Side-chain substitutions in a minibinder for a MarR family regulator

The starting design is a 94-residue, three-helix minibinder that lies against a largely helical surface of its target, a MarR family winged helix-turn-helix transcriptional regulator from Xylanivirga thermophila. All structures and binding outcomes here are computed, and none is measured.

Target sequence: MLDQSINIAFMIREIYTTLYNNIGKEFSKLELTVPQVFVMDLLYRHKKLKVNEISSEVNLTNATVSGILDRLEKQHMITRTRGKKDKRVVYIELTEHGNELAESFKVLINNYFTSLFEDCTIEDMKNIITNLSLLKDIINKQGGQQI

Starting binder: HPSPFFIYVIMFFIQALINLILAKVMIKILEKRGDKELAKEIKKFYKKVAKVFKKAAKAFKNGEDLDDLFKENKKLNKKAEELIKKFKKRMEEQ

In silico complex, binder last:
């Protein structure tokens, strides 16, 4: 018979994997790669950035970021503009279409956890919290020695 | 404060690590019970996840694009679900 301990480990894996995959699922609907989505989110938040600023923030090389930006420009998601004070400097900005798209997936992610529990009863929420707290306390009592 | 992209990459490594740990546990249980066929299948899976983990760690260190490795990991997670179903069925047949 299956040990209840291994079944709990499988349940933890399934919960973690489902949450992680739901994040990626919305990105695939947009026909964008994960790096492309995060570069667009960065531009949405900061409005204007240079390539080296993007590279530093996402921990990718300038060459890798430049390739991502070329693909996003071809898809009409970004534009390149020259600095007013130093015209050798090139800034990256979202287009209007790029801003609308970045806004839509930010709204989707922000609402995910809020909507997940909207139909739960107060009793269901209490049971979930109680049982997750029990599991957390059991894990902490062992001090991670079973890993 | 780490960027959202960095956090997403860490979550990828955590997911791969969970698969490696659970694969080792399943292999140990199956071998103790004498089920060499499923244990061998899960060992092949373990090696593939470990290879993706190593490639991703190198690419992340070098600032290289991880998207192909994210896609490969997605396929491996589907395989993990299949193997867990097989494992559960074998345990119930005992």
């Amino acid at each position: 018979m299956l040990d209840q301990s291994i079944n709990i480990a499988f349940m933890i894996r399934e919960i973690y994997t489902t949450l992680y995959n739901n994040i990626g699922k919305e990105f695939s609907k947009l026909e964008l790669t994960v790096p492309q989505v995060f570069v667009m989110d960065l531009l949405y938040r900061h409005k204007k950035l240079k390539v080296n600023e993007i590279s530093s923030e996402v921990n990718l090389t300038n060459a890798t970021v430049s390739g991502i930006l070329d693909r996003l420009e071809k898809q009409h998601m970004i534009t390149r503009t020259r600095g007013k004070k130093d015209k050798r400097v090139v800034y990256i900005e979202l287009t209007e279409h790029g801003n609308e798209l970045a806004e839509s997936f930010k709204v989707l992610i922000n609402n995910y956890f809020t909507s997940l529990f909207e139909d739960c009863t107060i009793e269901d929420m209490k049971n979930i919290i109680t049982n997750l707290s029990l599991l957390k306390d059991i894990i902490n009592k062992q001090g991670g020695q079973q890993i | 404060h780490p960027s959202p992209f960095f956090i997403y990459v860490i979550m990828f490594f955590i997911q791969a690590l969970i698969n490696l740990i659970l694969a080792k546990v399943m292999i140990k249980i199956l071998e103790k019970r004498g089920d060499k066929e499923l244990a061998k299948e899960i060992k092949k899976f373990y090696k593939k996840v470990a290879k993706v983990f190593k490639k991703a760690a190198k690419a992340f260190k070098n600032g290289e694009d991880l998207d192909d490795l994210f896609k490969e990991n997605k396929k491996l997670n589907k395989k993990a679900e299949e193997l867990i179903k097989k494992f559960k069925k074998r345990m119930e047949e005992q």

The binder's first helix runs from target Phe38 past Tyr20 and Tyr16 to Arg13 and Phe10. Its third helix lies alongside, reaching target Val34, Arg13 and Phe10. Each trial makes substitutions in the best binder so far, the incumbent, and is compared with it.

Trial 1. Binder Gln15 rests against target Tyr16 and Tyr20, while Gln94 only grazes target Met1. Would you expect Gln15Asn and Gln94Asn to destabilise the complex?

Prediction: No, the complex is likely stabilised, and this design becomes the incumbent. Asn15 keeps both tyrosine contacts and adds a hydrogen bond to target Thr17, while Asn94 makes no lasting contact. Binder Phe12 also meets target Tyr20. The shorter amide may suit Thr17 better, though its effect is not isolated.

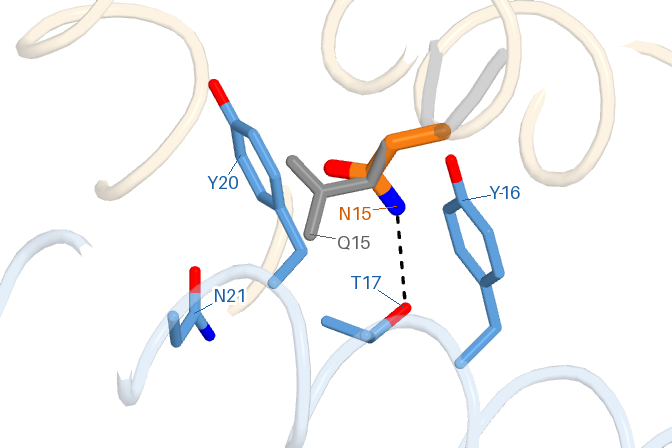
Gln15Asn beside target Tyr16, Thr17, Tyr20 and Asn21, with the old side chain gray, the new one orange and target residues blue. The close-ups each come from a single predicted structure, whose polar contacts are dashed; only those that persist from model to model count as bonds in the text.

Trial 2. Binder Met11 touches target Tyr20 and Ile23 and has a backbone hydrogen bond to Tyr16. Asn15 contacts target Tyr16, Thr17 and Tyr20. How do Met11Val and Asn15Val affect the thermodynamic favourability of binding?

Prediction: It goes down sharply. Val11 touches only target Tyr20, and Val15 only Thr17, without a hydrogen bond. Short, branched valine probably lacks both methionine's reach and asparagine's polar tip.

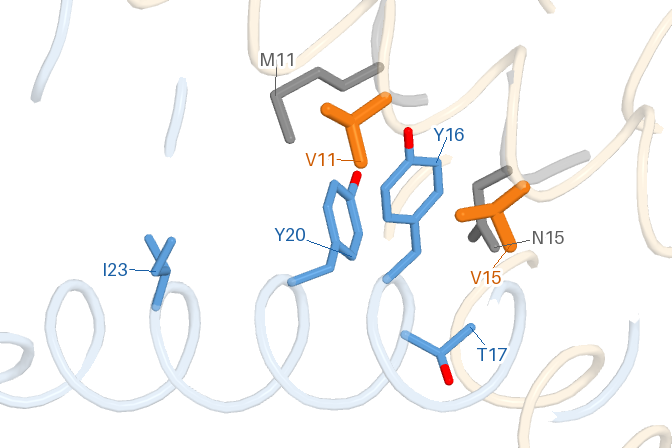
Met11Val and Asn15Val with target Tyr16, Thr17, Tyr20 and Ile23.

Trial 3. Binder Tyr8 hydrogen-bonds to target Tyr20 and nestles among Tyr20, Ile23, Val34 and Phe38. Gly63 makes backbone hydrogen bonds with target Thr61 and Thr64. Any binding penalty from Tyr8Ala and Gly63Ala?

Prediction: Yes, a penalty. The binder shifts, leaving Ala8 against target Phe27 and Ala63 against Leu60, with those hydrogen bonds gone. Removing the ring probably underfills a hydrophobic patch, and replacing glycine may also restrict the loop.

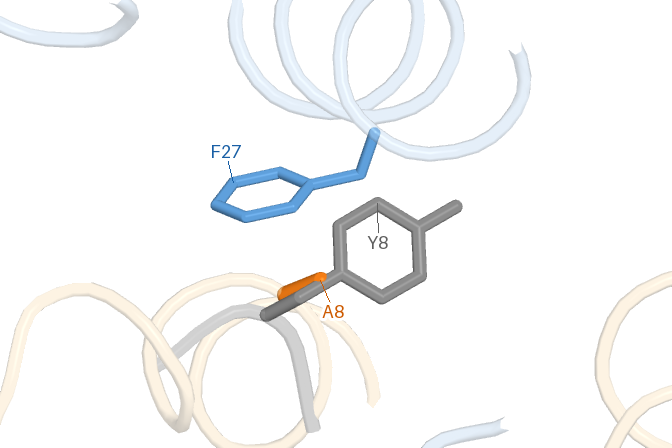
Tyr8Ala near target Phe27, with the old binder overlaid on the new pose.

Trial 4. Binder Pro2, Phe53 and Asn94 have no persistent target contacts. Would you expect Pro2Asn, Phe53Tyr and Asn94Gln to destabilise the complex?

Prediction: Yes, it is likely destabilised a great deal. The new residues also stay clear of the target, and binder Asp67 loses its hydrogen bond to the backbone of target Val34. The contacts do little to explain so large a drop.

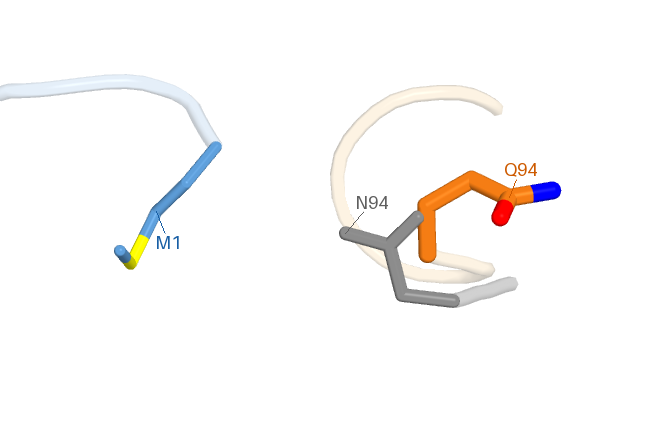
Asn94Gln with target Met1.

Trial 5. Binder Met11 engages target Tyr16, Tyr20 and Ile23, Phe12 leans on Tyr20, and Glu64 brushes Leu60 and Thr64. How is the favourability of binding affected by Met11Leu, Phe12Arg and Glu64Lys?

Prediction: It falls steeply. The binder has no reliably modelled placement, so new contacts cannot be described. Branching at position 11 or a charge beside the hydrophobic patch could be responsible, but the three substitutions cannot be separated.

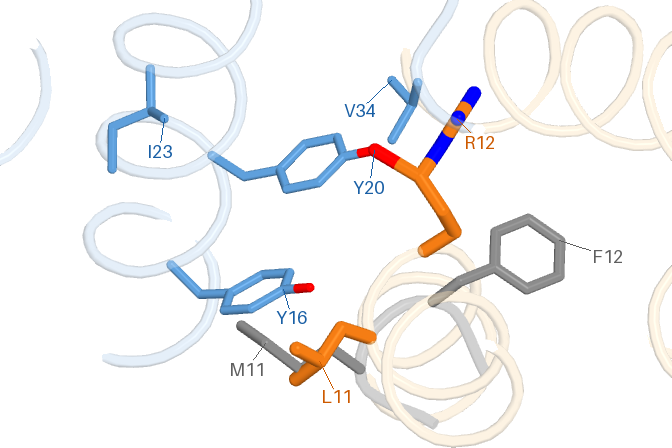
Met11Leu and Phe12Arg with target Tyr16, Tyr20, Ile23 and Val34.

Trial 6. Binder Asn15 bonds to target Thr17 between Tyr16 and Tyr20, and Leu22 touches target Ala9 and Arg13. Any binding penalty from Asn15Gln and Leu22Ile?

Prediction: Yes, there is a penalty. Ile22 keeps its neighbours and adds target Phe10. Gln15 retains the tyrosines but loses the Thr17 hydrogen bond. Together with trial 1, this suggests that amide length matters, although Leu22Ile may contribute.

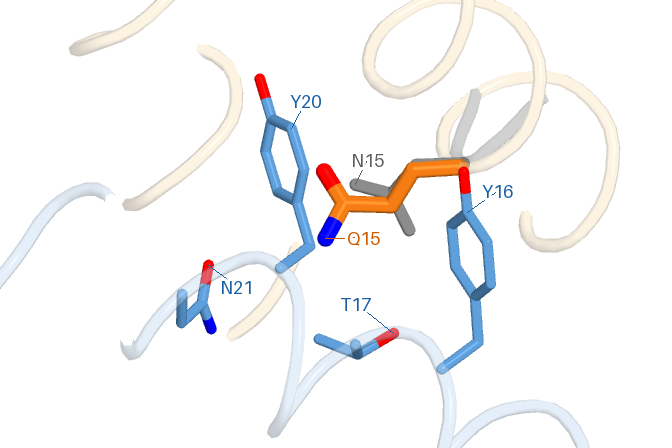
Asn15Gln with target Tyr16, Thr17, Tyr20 and Asn21.

Trial 7. Binder Met26 lies on target Phe10. Asp67 touches target Thr33 and Pro35 and hydrogen-bonds to the backbone of Val34. Would you expect Met26Ala and Asp67Tyr to destabilise the complex?

Prediction: Yes, it is likely much less stable. Ala26 no longer reaches the target, and Tyr67 keeps only Thr33. Uncovering part of Phe10 and removing a carboxylate suited to a backbone amide could both be costly.

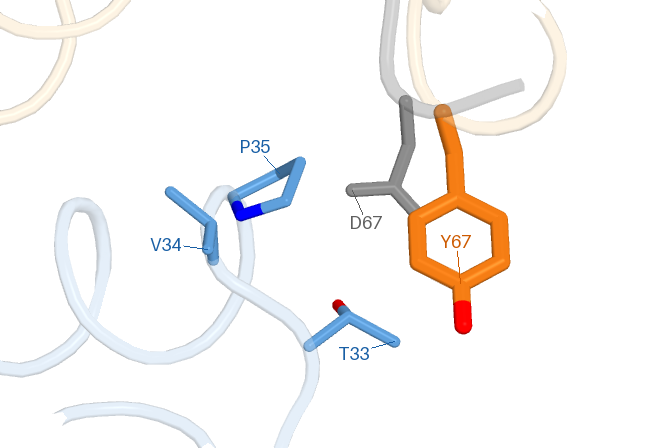
Asp67Tyr with target Thr33, Val34 and Pro35.

Trial 8. Binder Ser3 just reaches target Glu57, while Ile84 sits against target Phe10 and Arg13. What do Ser3Tyr and Ile84Tyr do to the favourability of binding?

Prediction: It goes down greatly. Tyr3 gains contacts with target Leu42, Arg45 and Glu57 and hydrogen-bonds to His46 and Glu57. Tyr84, however, loses Arg13, and binder Lys88 leaves target Phe10. A bulky ring at position 84 may disturb packing by more than the new peripheral contacts repay.

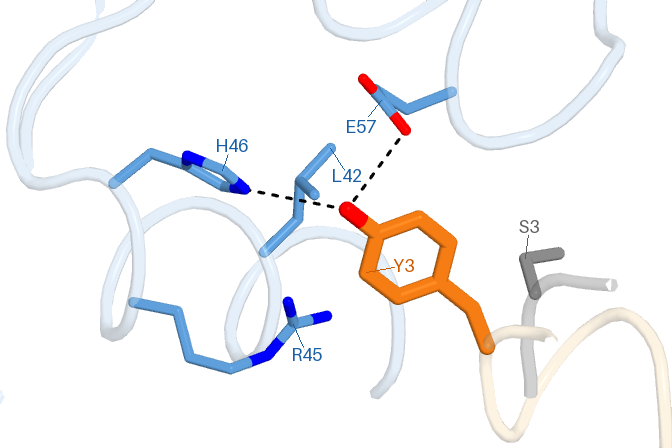
Ser3Tyr with target Leu42, Arg45, His46 and Glu57.

Trial 9. Binder Pro2 has no regular target partner, Phe5 contacts target Pro35, Phe38, Val58 and Leu60, and Asn62 skims Thr61. Any binding penalty from Pro2Leu, Phe5Ala and Asn62Lys?

Prediction: None; it's a bonus, and all three enter the incumbent. Ala5 sits against target Phe27, Val34 and Val37. Leu2 remains free, and Lys62 only brushes target Leu60 and Thr64. Binder Pro4 moves from target Phe38 to Phe105, while Tyr8 gives up Val34 and Phe38. The smaller residue at position 5 may let the helix settle differently, but credit belongs to the set.

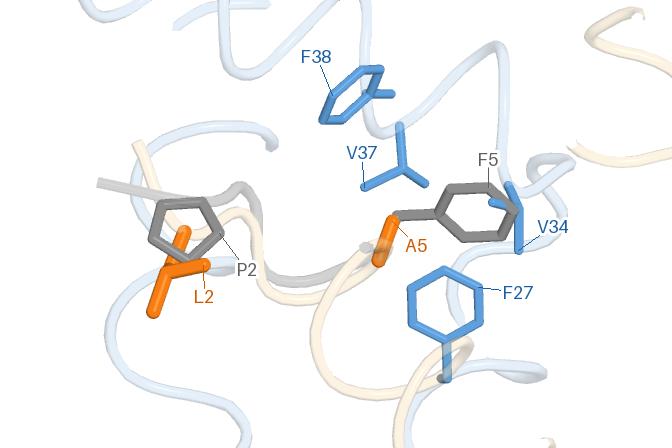
Phe5Ala and Pro2Leu with target Phe27, Val34, Val37 and Phe38, the old binder overlaid on the new pose.

Trial 10. Binder Ala5 faces target Phe27, Val34 and Val37, and Ile7 touches target Ile109. Would you expect Ala5Glu and Ile7Val to destabilise the complex?

Prediction: Yes, it is likely destabilised severely. Glu5 keeps the same neighbours, placing a carboxylate among nonpolar groups, which probably costs it hydration without supplying a partner. The shorter Val7 loses Ile109.

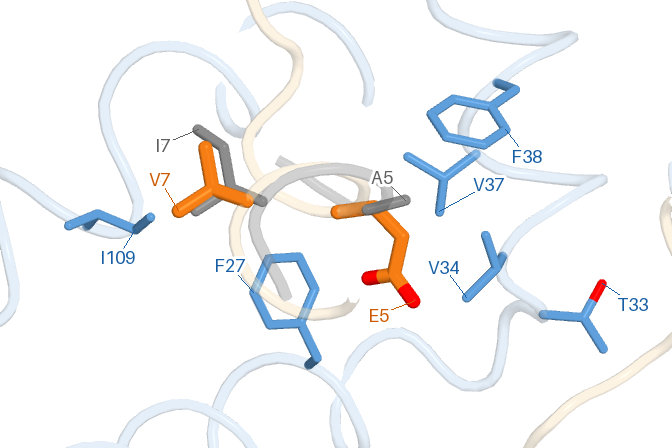
Ala5Glu and Ile7Val with target Phe27, Thr33, Val34, Val37, Phe38 and Ile109.

Trial 11. Binder Asn15 still bonds to target Thr17 amid Tyr16 and Tyr20, and Glu81 lightly touches target Arg13. How do Asn15Leu and Glu81His affect the favourability of binding?

Prediction: It goes down. Leu15 touches the same residues as asparagine but cannot make its hydrogen bond, suggesting that similar size is not enough. His81 remains marginal to Arg13, though losing a negative charge near that arginine may also matter.

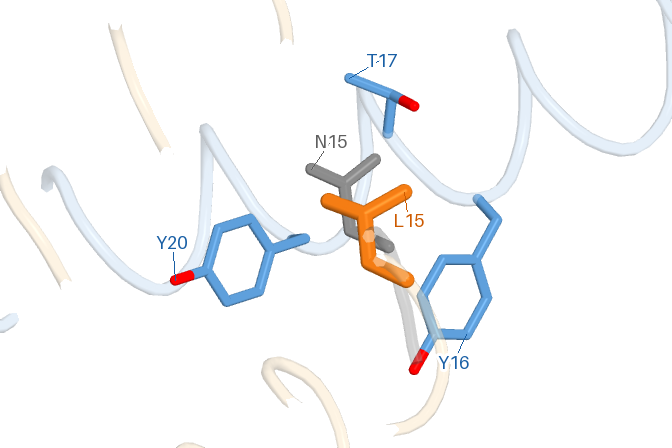
Asn15Leu with target Tyr16, Thr17 and Tyr20.

Trial 12. Binder Asn73 scarcely meets target Tyr20, and Phe87 rests on target Ile6 and Phe10. Any binding penalty from Asn73Ile and Phe87Trp?

Prediction: Yes, it carries a penalty. Ile73 now presses against target Tyr20, while binder Asn15 loses that contact. The larger Trp87 finds no new partners. Isoleucine may crowd the arrangement around Tyr20, but the cause is uncertain.

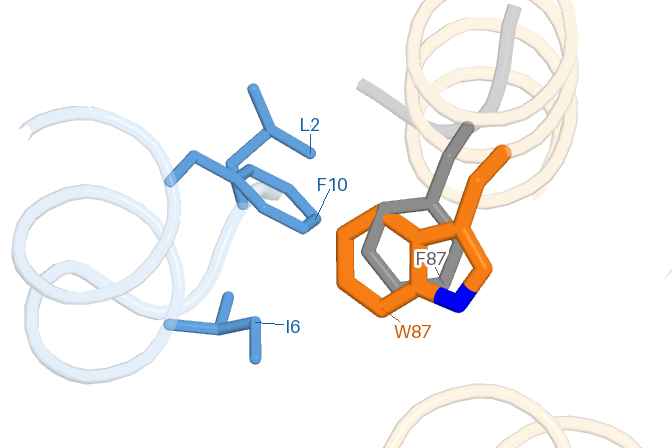
Phe87Trp with target Leu2, Ile6 and Phe10.

Trial 13. Binder Ile10 grazes target Tyr16, Phe12 touches Tyr20, and Ile84 contacts Phe10 and Arg13. Would you expect Ile10Val, Phe12Met and Ile84Leu to destabilise the complex?

Prediction: Yes, it is likely destabilised. Val10 falls out of contact, Met12 keeps target Tyr20, and Leu84 holds Phe10 but loses Arg13. Binder Tyr8 also loses its hydrogen bond to target Tyr20. Shape may matter here, since all three residues stay hydrophobic.

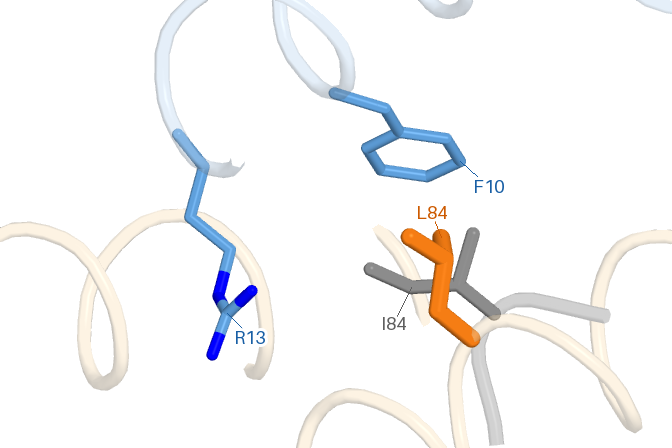
Ile84Leu with target Phe10 and Arg13.

Trial 14. Binder Ile10 lies at the fringe of target Tyr16, and Ile14 sits directly against it. How is the favourability of binding affected by Ile10Thr and Ile14Thr?

Prediction: It goes up, making this the incumbent. Both threonines relate to Tyr16 much as the isoleucines did. Binder Met11 gains target Leu19, although its hydrogen bond to Tyr16 and that of binder Tyr8 to Tyr20 disappear. Smaller, more polar side chains may suit this edge, but the contacts do not clearly explain the gain.

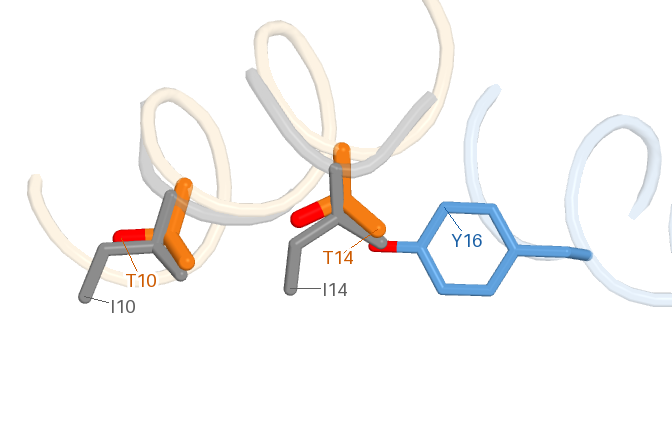
Ile10Thr and Ile14Thr beside target Tyr16.

Trial 15. Binder Phe12 touches target Tyr20, Asn77 hydrogen-bonds to Arg13 and touches Thr17, and Ile84 contacts Phe10 and Arg13. Any binding penalty from Phe12Leu, Asn77Asp and Ile84Met?

Prediction: Yes, a large one. All three keep their partners, and Asp77 even forms a salt bridge with target Arg13. Elsewhere, binder Ala5 loses target Phe27 and Ile7 loses Ile109. Altered packing or the cost of dehydrating aspartate may outweigh the ion pair.

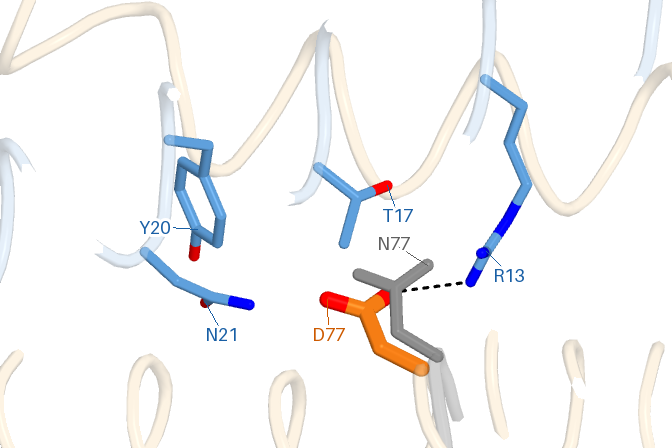
Asn77Asp with target Arg13, Thr17, Tyr20 and Asn21.

The best design is the one from trial 14, carrying Pro2Leu, Phe5Ala, Ile10Thr, Ile14Thr, Gln15Asn, Asn62Lys and Gln94Asn. It is predicted to bind far better than the start, with a confidently modelled interface.

Final binder: HLSPAFIYVTMFFTNALINLILAKVMIKILEKRGDKELAKEIKKFYKKVAKVFKKAAKAFKKGEDLDDLFKENKKLNKKAEELIKKFKKRMEEN

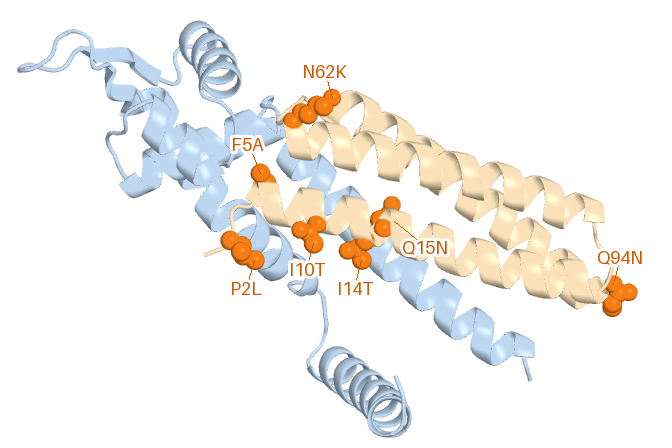
The final complex, with the target pale blue, the binder pale orange and side chains that differ from the start as orange spheres.

What does this target want from a binder? Because substitutions came in groups, preferences at single positions are inferences. Around target Tyr20 and Ile23, the predictions favor aromatic rings at binder positions 8 and 12 and a long, unbranched methionine at 11. They favor small, nonpolar Ala5 against target Phe27, Val34 and Val37, with Ile7 reaching Ile109. Polar contacts centre on binder Asn15, which bonds to target Thr17, and Asn19 and Asn77, which bond to Arg13, while threonines at 10 and 14 suit the edge by Tyr16. Binder Leu22, Met26, Ile84 and Phe87 supply hydrophobic cover for target Phe10.

The predictions weigh against charges at binder positions 5 and 12, shortening the side chains at 7, 8, 11 or 26, and replacing Asn15 or Ile84. They also give no assurance that an extra hydrogen bond or salt bridge will pay when packing is lost elsewhere.